# Side-chain changes in an antibody against restriction alleviation protein Lar

The target is restriction alleviation protein Lar from Eubacteriales.

Target sequence (residues cited without a prefix): MKWLRNLESLSECDKVGSCPFCGSNDTGYNATKVNGDMGYVVIWCNECKKFYVISRAKITEKMKNSQDVPKGIF

Starting antibody Fv (heavy chain H: and light chain L:, each numbered sequentially): VH: EVQLVQSGAEVKKPGSSVKVSCKASGGDFRNYPISWVRQAPGQGLEWMGAIFPKFGYANYAQKFQGRVTITADESTSTAYMELSSLRSEDTAVYYCARDFPSMGDGYYWGQGTLVTVSS VL: NFMLTQPHSVSESPGKTVTISCTRSSGSIGSGYVQWYQQRPGSAPTTVIYEYNKRPSGVPDRFSGSIDSSSNSASLTISGLKTEDEADYYCQSDHDYMLVWIFGGGTKLTVL

Structure prediction before any mutation:
């Protein structure tokens, strides 16, 4: 999975990091809780518009920079 | 408690379209995906696709890509599955299901909607 | 995507134990939670096991789930079989990358 390091960085440091496809640092995420601390995480690159949906994720207290997904990502 | 209530049975002609609804009650509709699954008579369960209402993001099984459209209306807490260019082999029971488990209750399923495609 | 393979049918006598297998064709069985659904004729599926081994409220503890990394499979075990356990059983796994469900082909359980 190309997003693996981004997911690790997000869970540990609240930073998505650079896009693994185009190298842009203009990246973001949304975390959506469904049950308790579990839910979905969406990660995207604003430059190349590539994205990933993590269907089972623990939404940690470190994840404080969740954003609405911008128009044009999907 | 989550309930998923689907629209009633339909009889359709080949070449037409069908749109099945799935109304959710209880819980936060926009925050969980809804999957659509069908079952032809005497056959197994076949995943068609899912929608994440918060994002308007839908993903489809390859087999149905180009014929299926899954949508959601947050204001009515209702998901829709539309299947076009119907054939007799599309005769099946169509289910919606919550695509995330409830703690202690597992996955919720709608009651199913029979779609019969006949000339 | 991967495939999940189940036996087509299994049978066993009341009071005995049956195990239904669900084998993943590629990637690890531990890389996507496995659910088990029971379906009686004319009814929607209902959850008997979710997230490998968790039982929903109201499901008897004679239903259990497990995984085995060496055979790359999940299993549904039903002990103390009762005639009401006669049903079709489906395993299903999440594909946690792309909002995708994968179903096994289903297993008809007969209680003789």
């Amino acid at each position: 999975m190309k997003w693996l390091r981004n997911l690790e960085s997000l869970s540990e440091c609240d930073k998505v990091g650079s896009c693994p496809f185009c190298g842009s640092n203009d990246t973001g995420y949304n975390a959506t809780k469904v049950n308790g601390d579990m839910g979905y995480v969406v990660i995207w690159c604003n430059e190349c518009k590539k994205f990933y949906v993590i269907s089972r994720a623990k939404i940690t207290e470190k994840m404080k920079n969740s954003q609405d997904v911008p128009k044009g990502i999907f | 408690e989550v309930q998923l209530v689907q629209s009633g049975a339909e009889v359709k002609k080949p070449g037409s379209s069908v749109k099945v609804s799935c109304k959710a009650s209880g819980g936060d509709f926009r925050n969980y995906p809804i999957s659509w699954v069908r079952q032809a008579p005497g056959q197994g369960l076949e995943w068609m696709g899912a929608i994440f209402p918060k994002f308007g993001y839908a993903n489809y099984a390859q087999k149905f890509q180009g014929r299926v459209t899954i949508t959601a209306d947050e204001s009515t807490s209702t998901a829709y599955m539309e299947l076009s260019s119907l054939r007799s082999e599309d005769t099946a029971v169509y289910y919606c299901a919550r695509d995330f488990p409830s703690m202690g209750d597992g996955y919720y399923w709608g009651q199913g909607t029979l779609v019969t495609v006949s000339s | 995507n991967f495939m999940l393979t189940q036996p087509h049918s299994v049978s066993e006598s009341p009071g005995k134990t049956v195990t239904i297998s669900c084998t993943r064709s590629s990637g690890s069985i531990g890389s996507g939670y496995v659910q088990w659904y029971q379906q009686r004729p004319g009814s929607a599926p209902t959850t008997v096991i979710y997230e490998y081994n968790k039982r929903p409220s109201g499901v008897p503890d004679r239903f259990s789930g497990s995984i085995d990394s060496s055979s790359n499979s999940a299993s549904l075990t039903i002990s103390g079989l009762k005639t009401e356990d006669e049903a079709d059983y489906y395993c299903q796994s999440d594909h946690d990358y792309m909002l995708v469900w994968i179903f096994g082909g289903g297993t008809k359980l007969t209680v003789l």

All structures and outcomes here are computed predictions, and none has been tested by experiment.

## CDR-H2 and the third loops of both chains

Round 1 changes F to V at position H:52 and K to L at position H:54, and the binder is predicted to hold the target less firmly. In the parent, the best design so far, these CDR-H2 residues rest against Y40 and hydrogen-bond to T32, respectively. The variant cannot be placed reliably, so its contacts offer no explanation, and it is set aside.

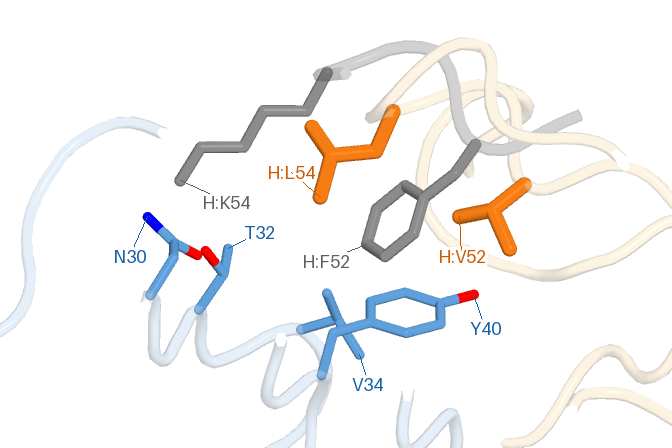
F to V at H:52 and K to L at H:54 near T32 and Y40, with old side chains gray, new ones orange and target residues blue. In every panel, a dashed line is a polar contact in that particular model; the text counts only contacts that most of the models share.

In round 2, with D to E at position H:99 and F to V at position H:100 applied, predicted binding is reduced. In the parent's CDR-H3, H:D99 makes a backbone hydrogen bond with Y40, while H:F100 lies against V34, M38, G39, Y40 and R56. Valine probably cannot cover that surface, although the variant's pose is uncertain. The parent stays.

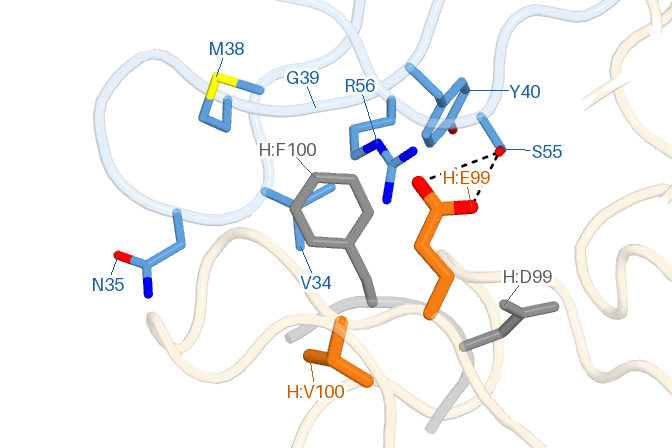
D to E at H:99 and F to V at H:100, beside V34, M38, Y40 and R56.

For round 3, our model estimates that Y to I at position H:57 with Y to W at position L:97 greatly diminishes binding. Both tyrosines meet aromatic partners: H:Y57 touches F51 and F74, and L:Y97 in CDR-L3 touches Y52. Reshaping both may spoil the fit, but there is no dependable pose to show it. Neither change is kept.

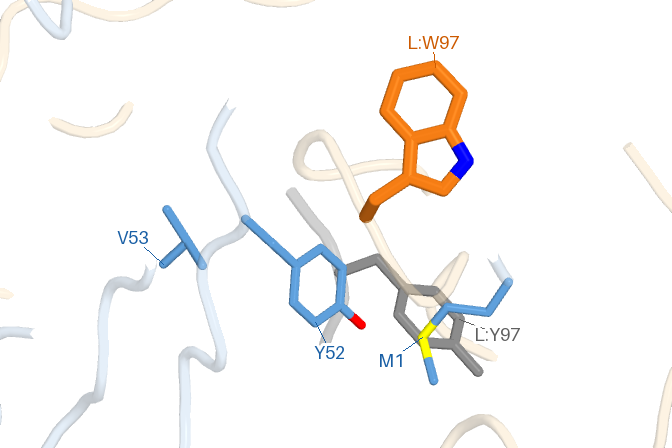
Y to W at L:97, with M1, Y52 and V53.

With F to W at position H:52 in round 4, the binder is predicted to hold the target about as firmly. The larger ring keeps the Y40 contact and reaches V42, which H:F55 gives up. Packing seems merely to pass between neighbours, and the parent is retained.

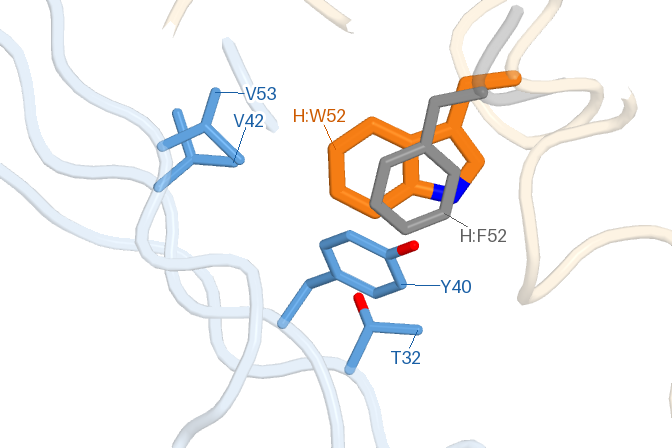
F to W at H:52, near Y40 and V42.

Round 5 applies F to G at position H:55 and F to Y at position H:100, and binding is expected to be reduced. Glycine removes a ring that lay against N30, V42, V69 and F74, while tyrosine adds a hydroxyl to the ring beside V34 and M38. Either could be costly, and the unreliable pose cannot distinguish them. Both are dropped.

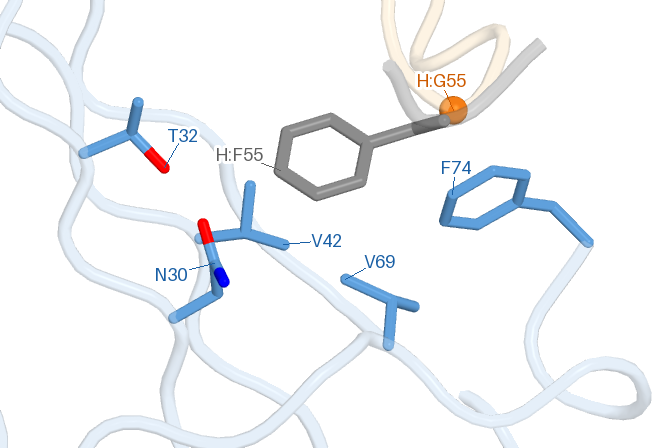
F to G at H:55, with N30, V42, V69 and F74.

In round 6, our model estimates that F to L at position H:52 with M to P at position H:103 greatly boosts binding. Each residue keeps its partner, Y40 and N35 respectively. Elsewhere H:P33 gains V34, and L:M98 gains Y52 and a backbone hydrogen bond with S55, while H:F55 loses V42. A smaller side chain and a stiffer CDR-H3 may let the antibody seat better, though their shares cannot be separated. This variant becomes the parent.

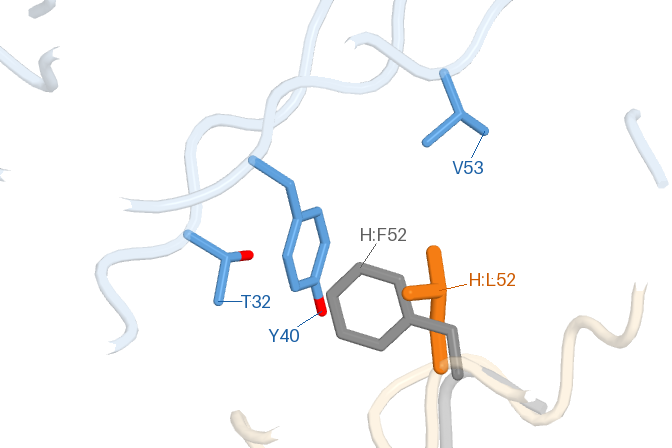
F to L at H:52, beside T32, Y40 and V53.

## Around the target's R56 and Y52

With F to V at position H:100 and P to Q at position H:101 in round 7, the binder is predicted to hold the target far less firmly. The phenyl ring spans V34, M38, G39 and R56, whereas valine only grazes R56. Glutamine trades proline's R56 contact for V34 and a backbone hydrogen bond with N35, and H:D99 gains a salt bridge to R56. These additions apparently cannot replace the lost packing, and the parent stands.

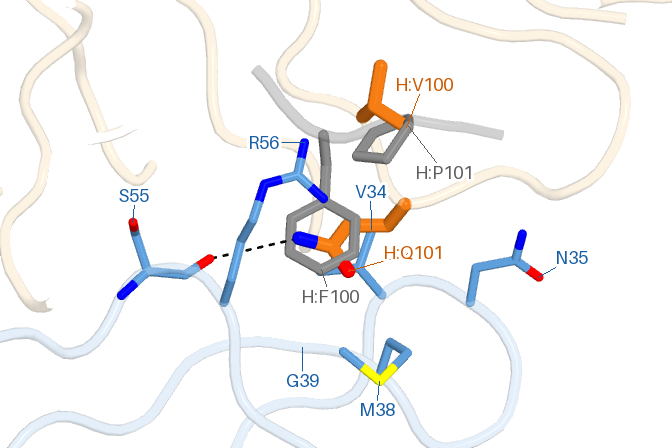
F to V at H:100 and P to Q at H:101, among V34, N35, M38 and R56.

In round 8, with P to S at position H:101 and E to R at position L:51 applied, modelled binding is reduced. Serine exchanges R56 packing for a backbone hydrogen bond with N35. In CDR-L2, the salt bridge from L:E51 to R56 gives way to an arginine that skims M38, although H:D99 picks up a bridge to R56. Added positive charge near R56 or a looser loop could be responsible. Neither change is carried forward.

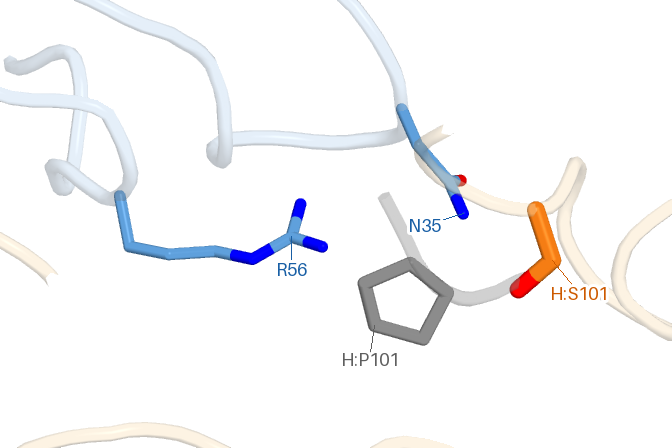
P to S at H:101, with N35 and R56.

For round 9, our model estimates that Y to V at position H:57 with Y to L at position L:97 leaves binding about unchanged. Valine keeps F51 and F74 but loses V53. Leucine only brushes Y52 and V53, where tyrosine had packed against M1 and Y52 and made a backbone hydrogen bond. L:Y33 and L:E51 also release R56. New contacts from H:L52 to V53, H:K54 to V69 and H:F55 to V42 may compensate. The parent keeps its tyrosines.

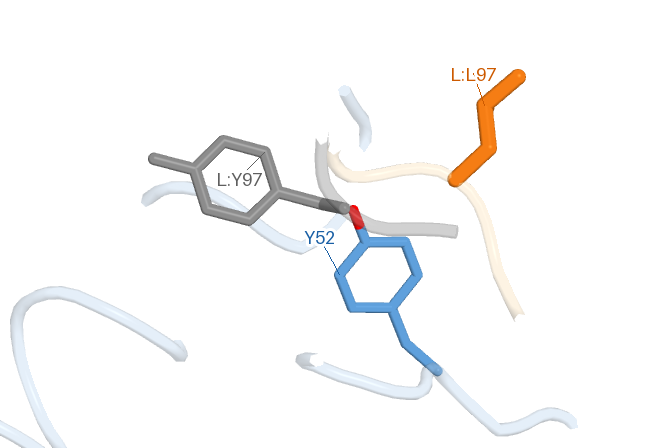
Y to L at L:97 beside Y52, with the old binder overlaid on the new pose.

## CDR-H1, CDR-H2 and their neighbouring loops

With D to N at position H:28 in round 10, the binder is predicted to hold the target more firmly. The CDR-H1 aspartate has no lasting contact, but asparagine hydrogen-bonds to the backbone of V34. H:N31 also gains a bond to the backbone of K33, while L:M98 loses its bond with S55. Unlike a carboxylate, an amide can donate a hydrogen bond, and removing the charge may itself ease the approach to this backbone. The change enters the parent.

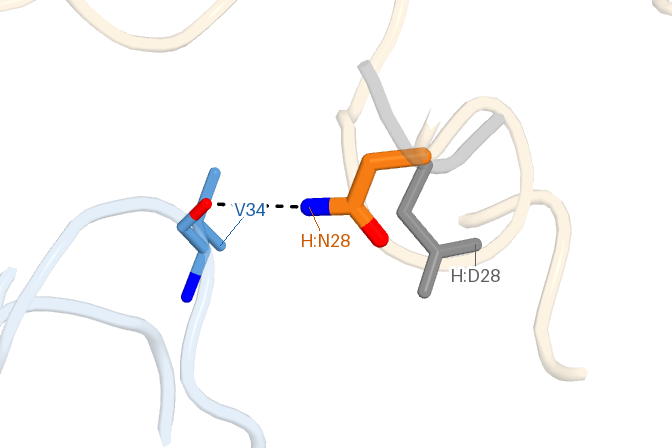
D to N at H:28, next to V34.

Round 11 applies L to V at position H:52, and predicted binding is reduced. Valine still touches Y40, and L:M98 regains its bond with S55, but H:N31 loses K33 and H:P33 loses V34. The shorter, beta-branched side chain may shift the way CDR-H1 meets the target. Leucine stays.

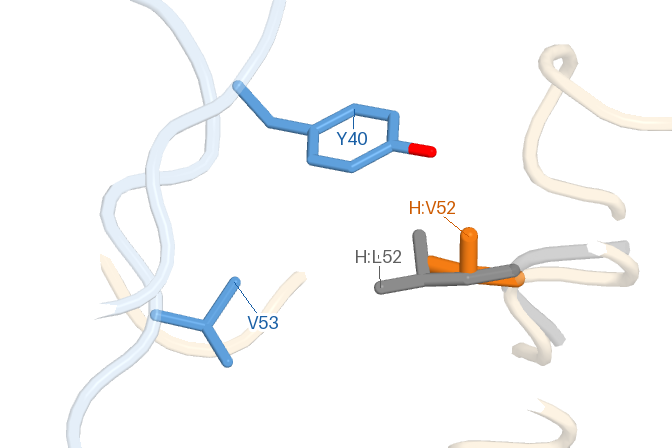
L to V at H:52, with Y40 and V53.

In round 12, our model estimates that F to V at position H:55 with D to I at position L:96 boosts binding. Valine gives up N30 but retains Y40, V69 and F74, and H:P33 loses Y40. Where aspartate scarcely reached Y52, L:I96 pairs its backbone with that of S55. Alongside it, L:Y97 gains I54, and L:M98 forms backbone hydrogen bonds with V53 and S55. Closer pairing of CDR-L3 with this target strand is a plausible cause, although neither change is tested alone. Both pass into the parent.

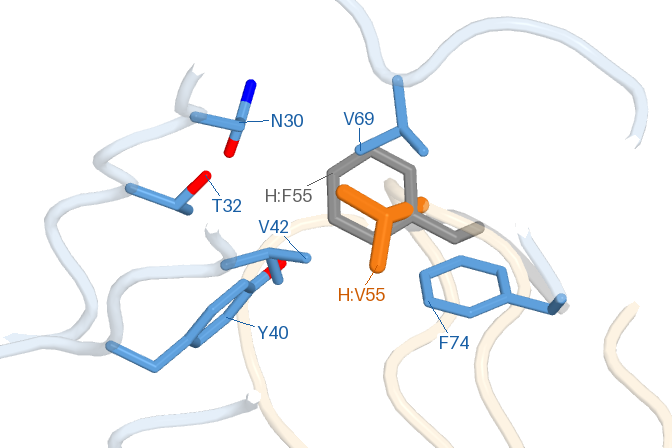
F to V at H:55, among N30, Y40, V69 and F74.

With Y to H at position H:32 and F to W at position H:100 in round 13, the binder is expected to hold the target about as firmly. Tryptophan covers the same residues as phenylalanine, suggesting that this surface accepts another large ring. Histidine keeps V34 but lacks tyrosine's hydrogen bond to N35, and H:N28 and H:P33 lose their V34 contacts at little net cost. The parent is unchanged.

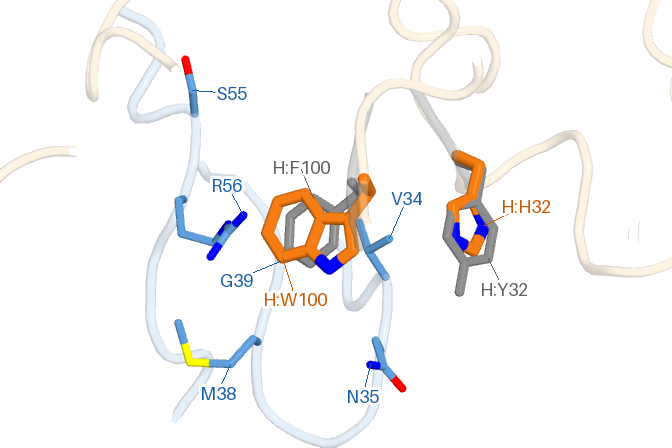
Y to H at H:32 and F to W at H:100, near V34, N35, M38 and R56.

In round 14, with N to Q at position H:31 applied, computed binding is roughly maintained. Asparagine rests on T32 and bonds to the backbone of K33, whereas the longer glutamine makes only glancing contacts with T32, K33, V34 and Y40. The bond from H:N28 to V34 disappears too. The contacts do not explain this tolerance, which cautions against crediting round 10 to hydrogen bonds alone. H:N31 remains.

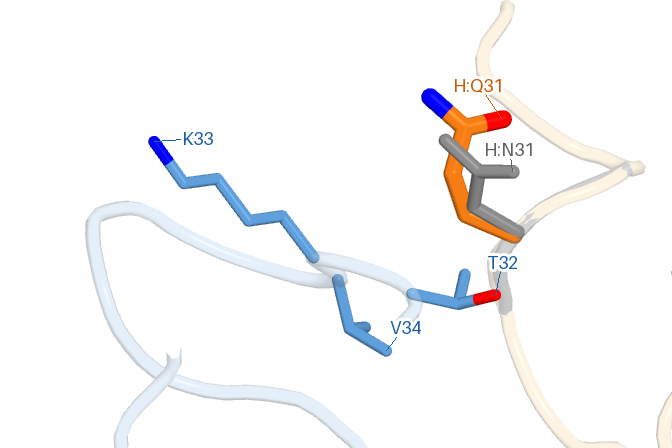
N to Q at H:31, beside T32, K33 and V34.

## CDR-L3 and CDR-H3 at the target's S55 and R56

For round 15, our model estimates that I to M at position L:96 makes little difference to binding. Methionine preserves the main-chain pairing with S55 and adds another backbone hydrogen bond to it. An interaction made through the main chain plausibly depends little on the side chain. The parent keeps isoleucine.

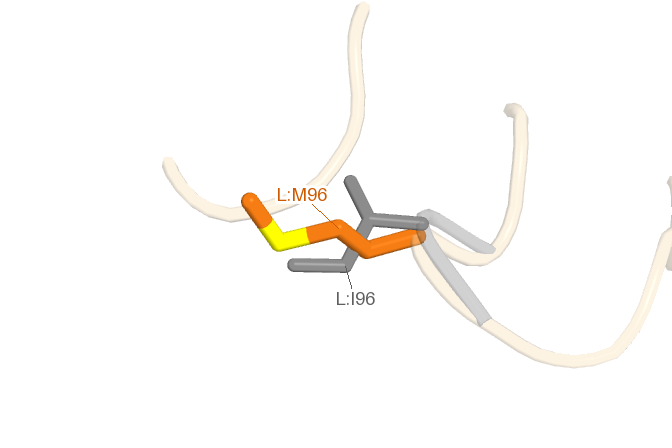
I to M at L:96, with no target residue near enough to be drawn.

With D to T at position L:94 in round 16, the binder is predicted to hold the target less firmly. Aspartate forms a salt bridge with R56, while neutral threonine finds no stable partner. L:M98 also loses F51 and V53, and L:L99 loses its bond with S55, although L:H95 gains one and L:I96 reaches R56. The cost may reflect both the missing charge and the rearranged loop. Aspartate is retained.

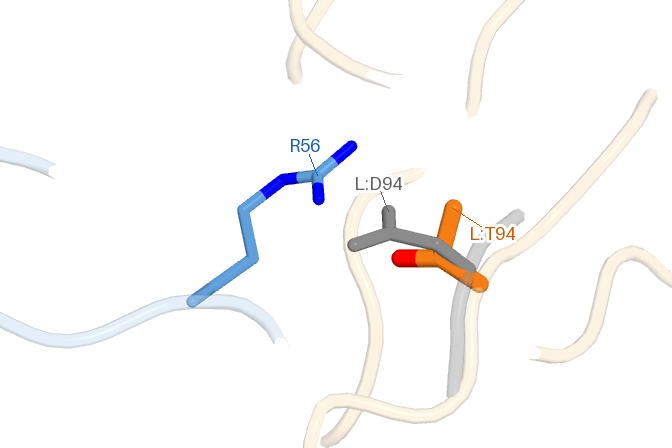
D to T at L:94, next to R56.

Round 17 applies I to G at position L:96, and predicted binding is about maintained. Glycine still pairs with the backbone of S55, so that bond needs no side chain. The salt bridge from L:D94 to R56 is lost without clear penalty, which suggests that round 16 involves more than this bridge. The parent stays as it is.

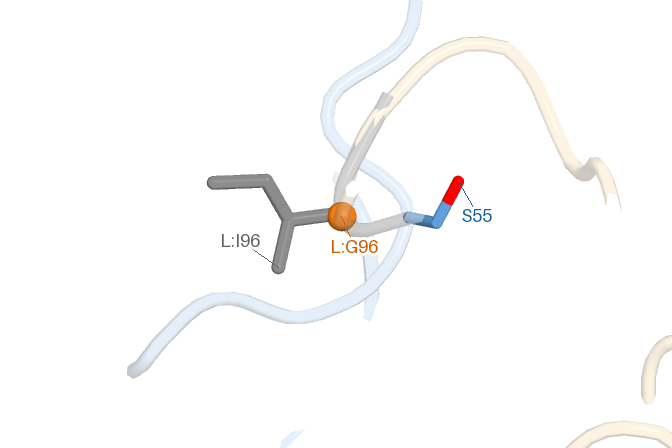
I to G at L:96, beside S55.

In round 18, our model estimates that F to K at position H:100 with Y to W at position H:107 greatly diminishes binding. Neither new residue keeps a steady contact, so the packing across V34, M38, G39 and R56 vanishes along with tyrosine's hydrogen bond to R56. H:N28 also releases V34, and H:Y32 moves its bond from N35 to the V34 backbone. Lysine probably suits a nonpolar patch beside an arginine poorly, and tryptophan lacks tyrosine's hydroxyl. Both changes are discarded.

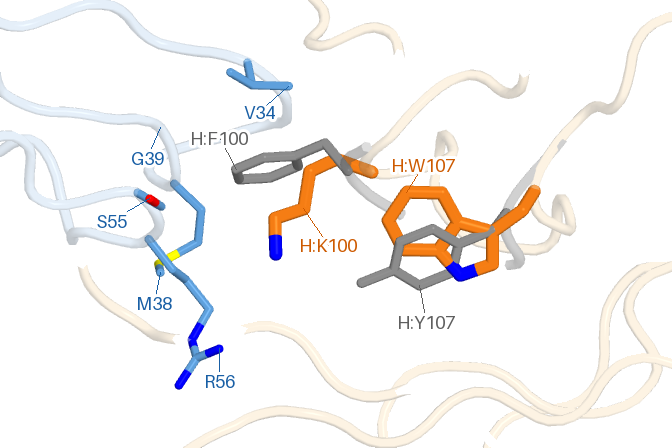
F to K at H:100 and Y to W at H:107, among V34, M38, G39 and R56.

## The whole interface

The best design is the parent from round 12, predicted to bind far better than the start. It carries D to N at H:28, F to L at H:52, F to V at H:55, M to P at H:103 and D to I at L:96.

Its sequence is: VH: EVQLVQSGAEVKKPGSSVKVSCKASGGNFRNYPISWVRQAPGQGLEWMGAILPKVGYANYAQKFQGRVTITADESTSTAYMELSSLRSEDTAVYYCARDFPSPGDGYYWGQGTLVTVSS VL: NFMLTQPHSVSESPGKTVTISCTRSSGSIGSGYVQWYQQRPGSAPTTVIYEYNKRPSGVPDRFSGSIDSSSNSASLTISGLKTEDEADYYCQSDHIYMLVWIFGGGTKLTVL

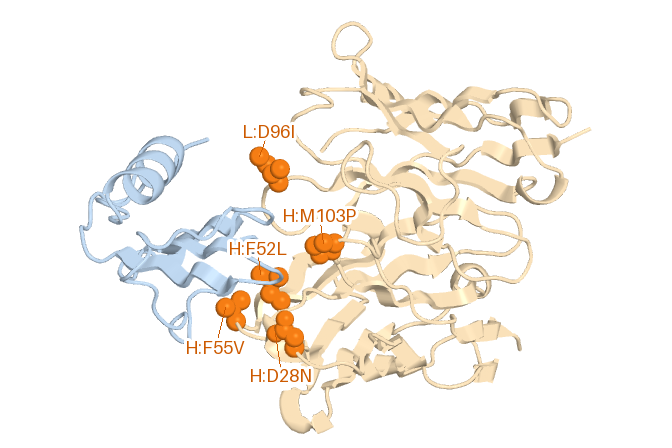
The final complex, with the target pale blue, the binder pale orange and side chains that differ from the start shown as orange spheres.

The predictions favor a large aromatic residue at H:100, phenylalanine or perhaps tryptophan, covering V34, M38, G39 and R56. They also favor acidic and hydrogen-bonding partners around R56, supplied by L:D94, H:D99 and H:Y107, although individual salt bridges can be lost without clear cost.

Against Y40, leucine at H:52 is preferred to valine, and it comes paired with proline at H:103 beside N35. Valine at H:55 suffices for the nonpolar surface at V69 and F74, with tyrosine at H:57 extending to F51. Near the V34 backbone, a neutral amide at H:28 is favored over an acid. CDR-L3 fares best lying along Y52 to S55, where L:Y97 and L:M98 supply packing and L:96 accepts isoleucine, methionine or glycine.

The changes to avoid on these predictions are valine at H:52 and threonine at L:94. Paired changes also argue, less directly, against a small or charged residue at H:100, glycine at H:55, arginine at L:51, and isoleucine at H:57 combined with tryptophan at L:97.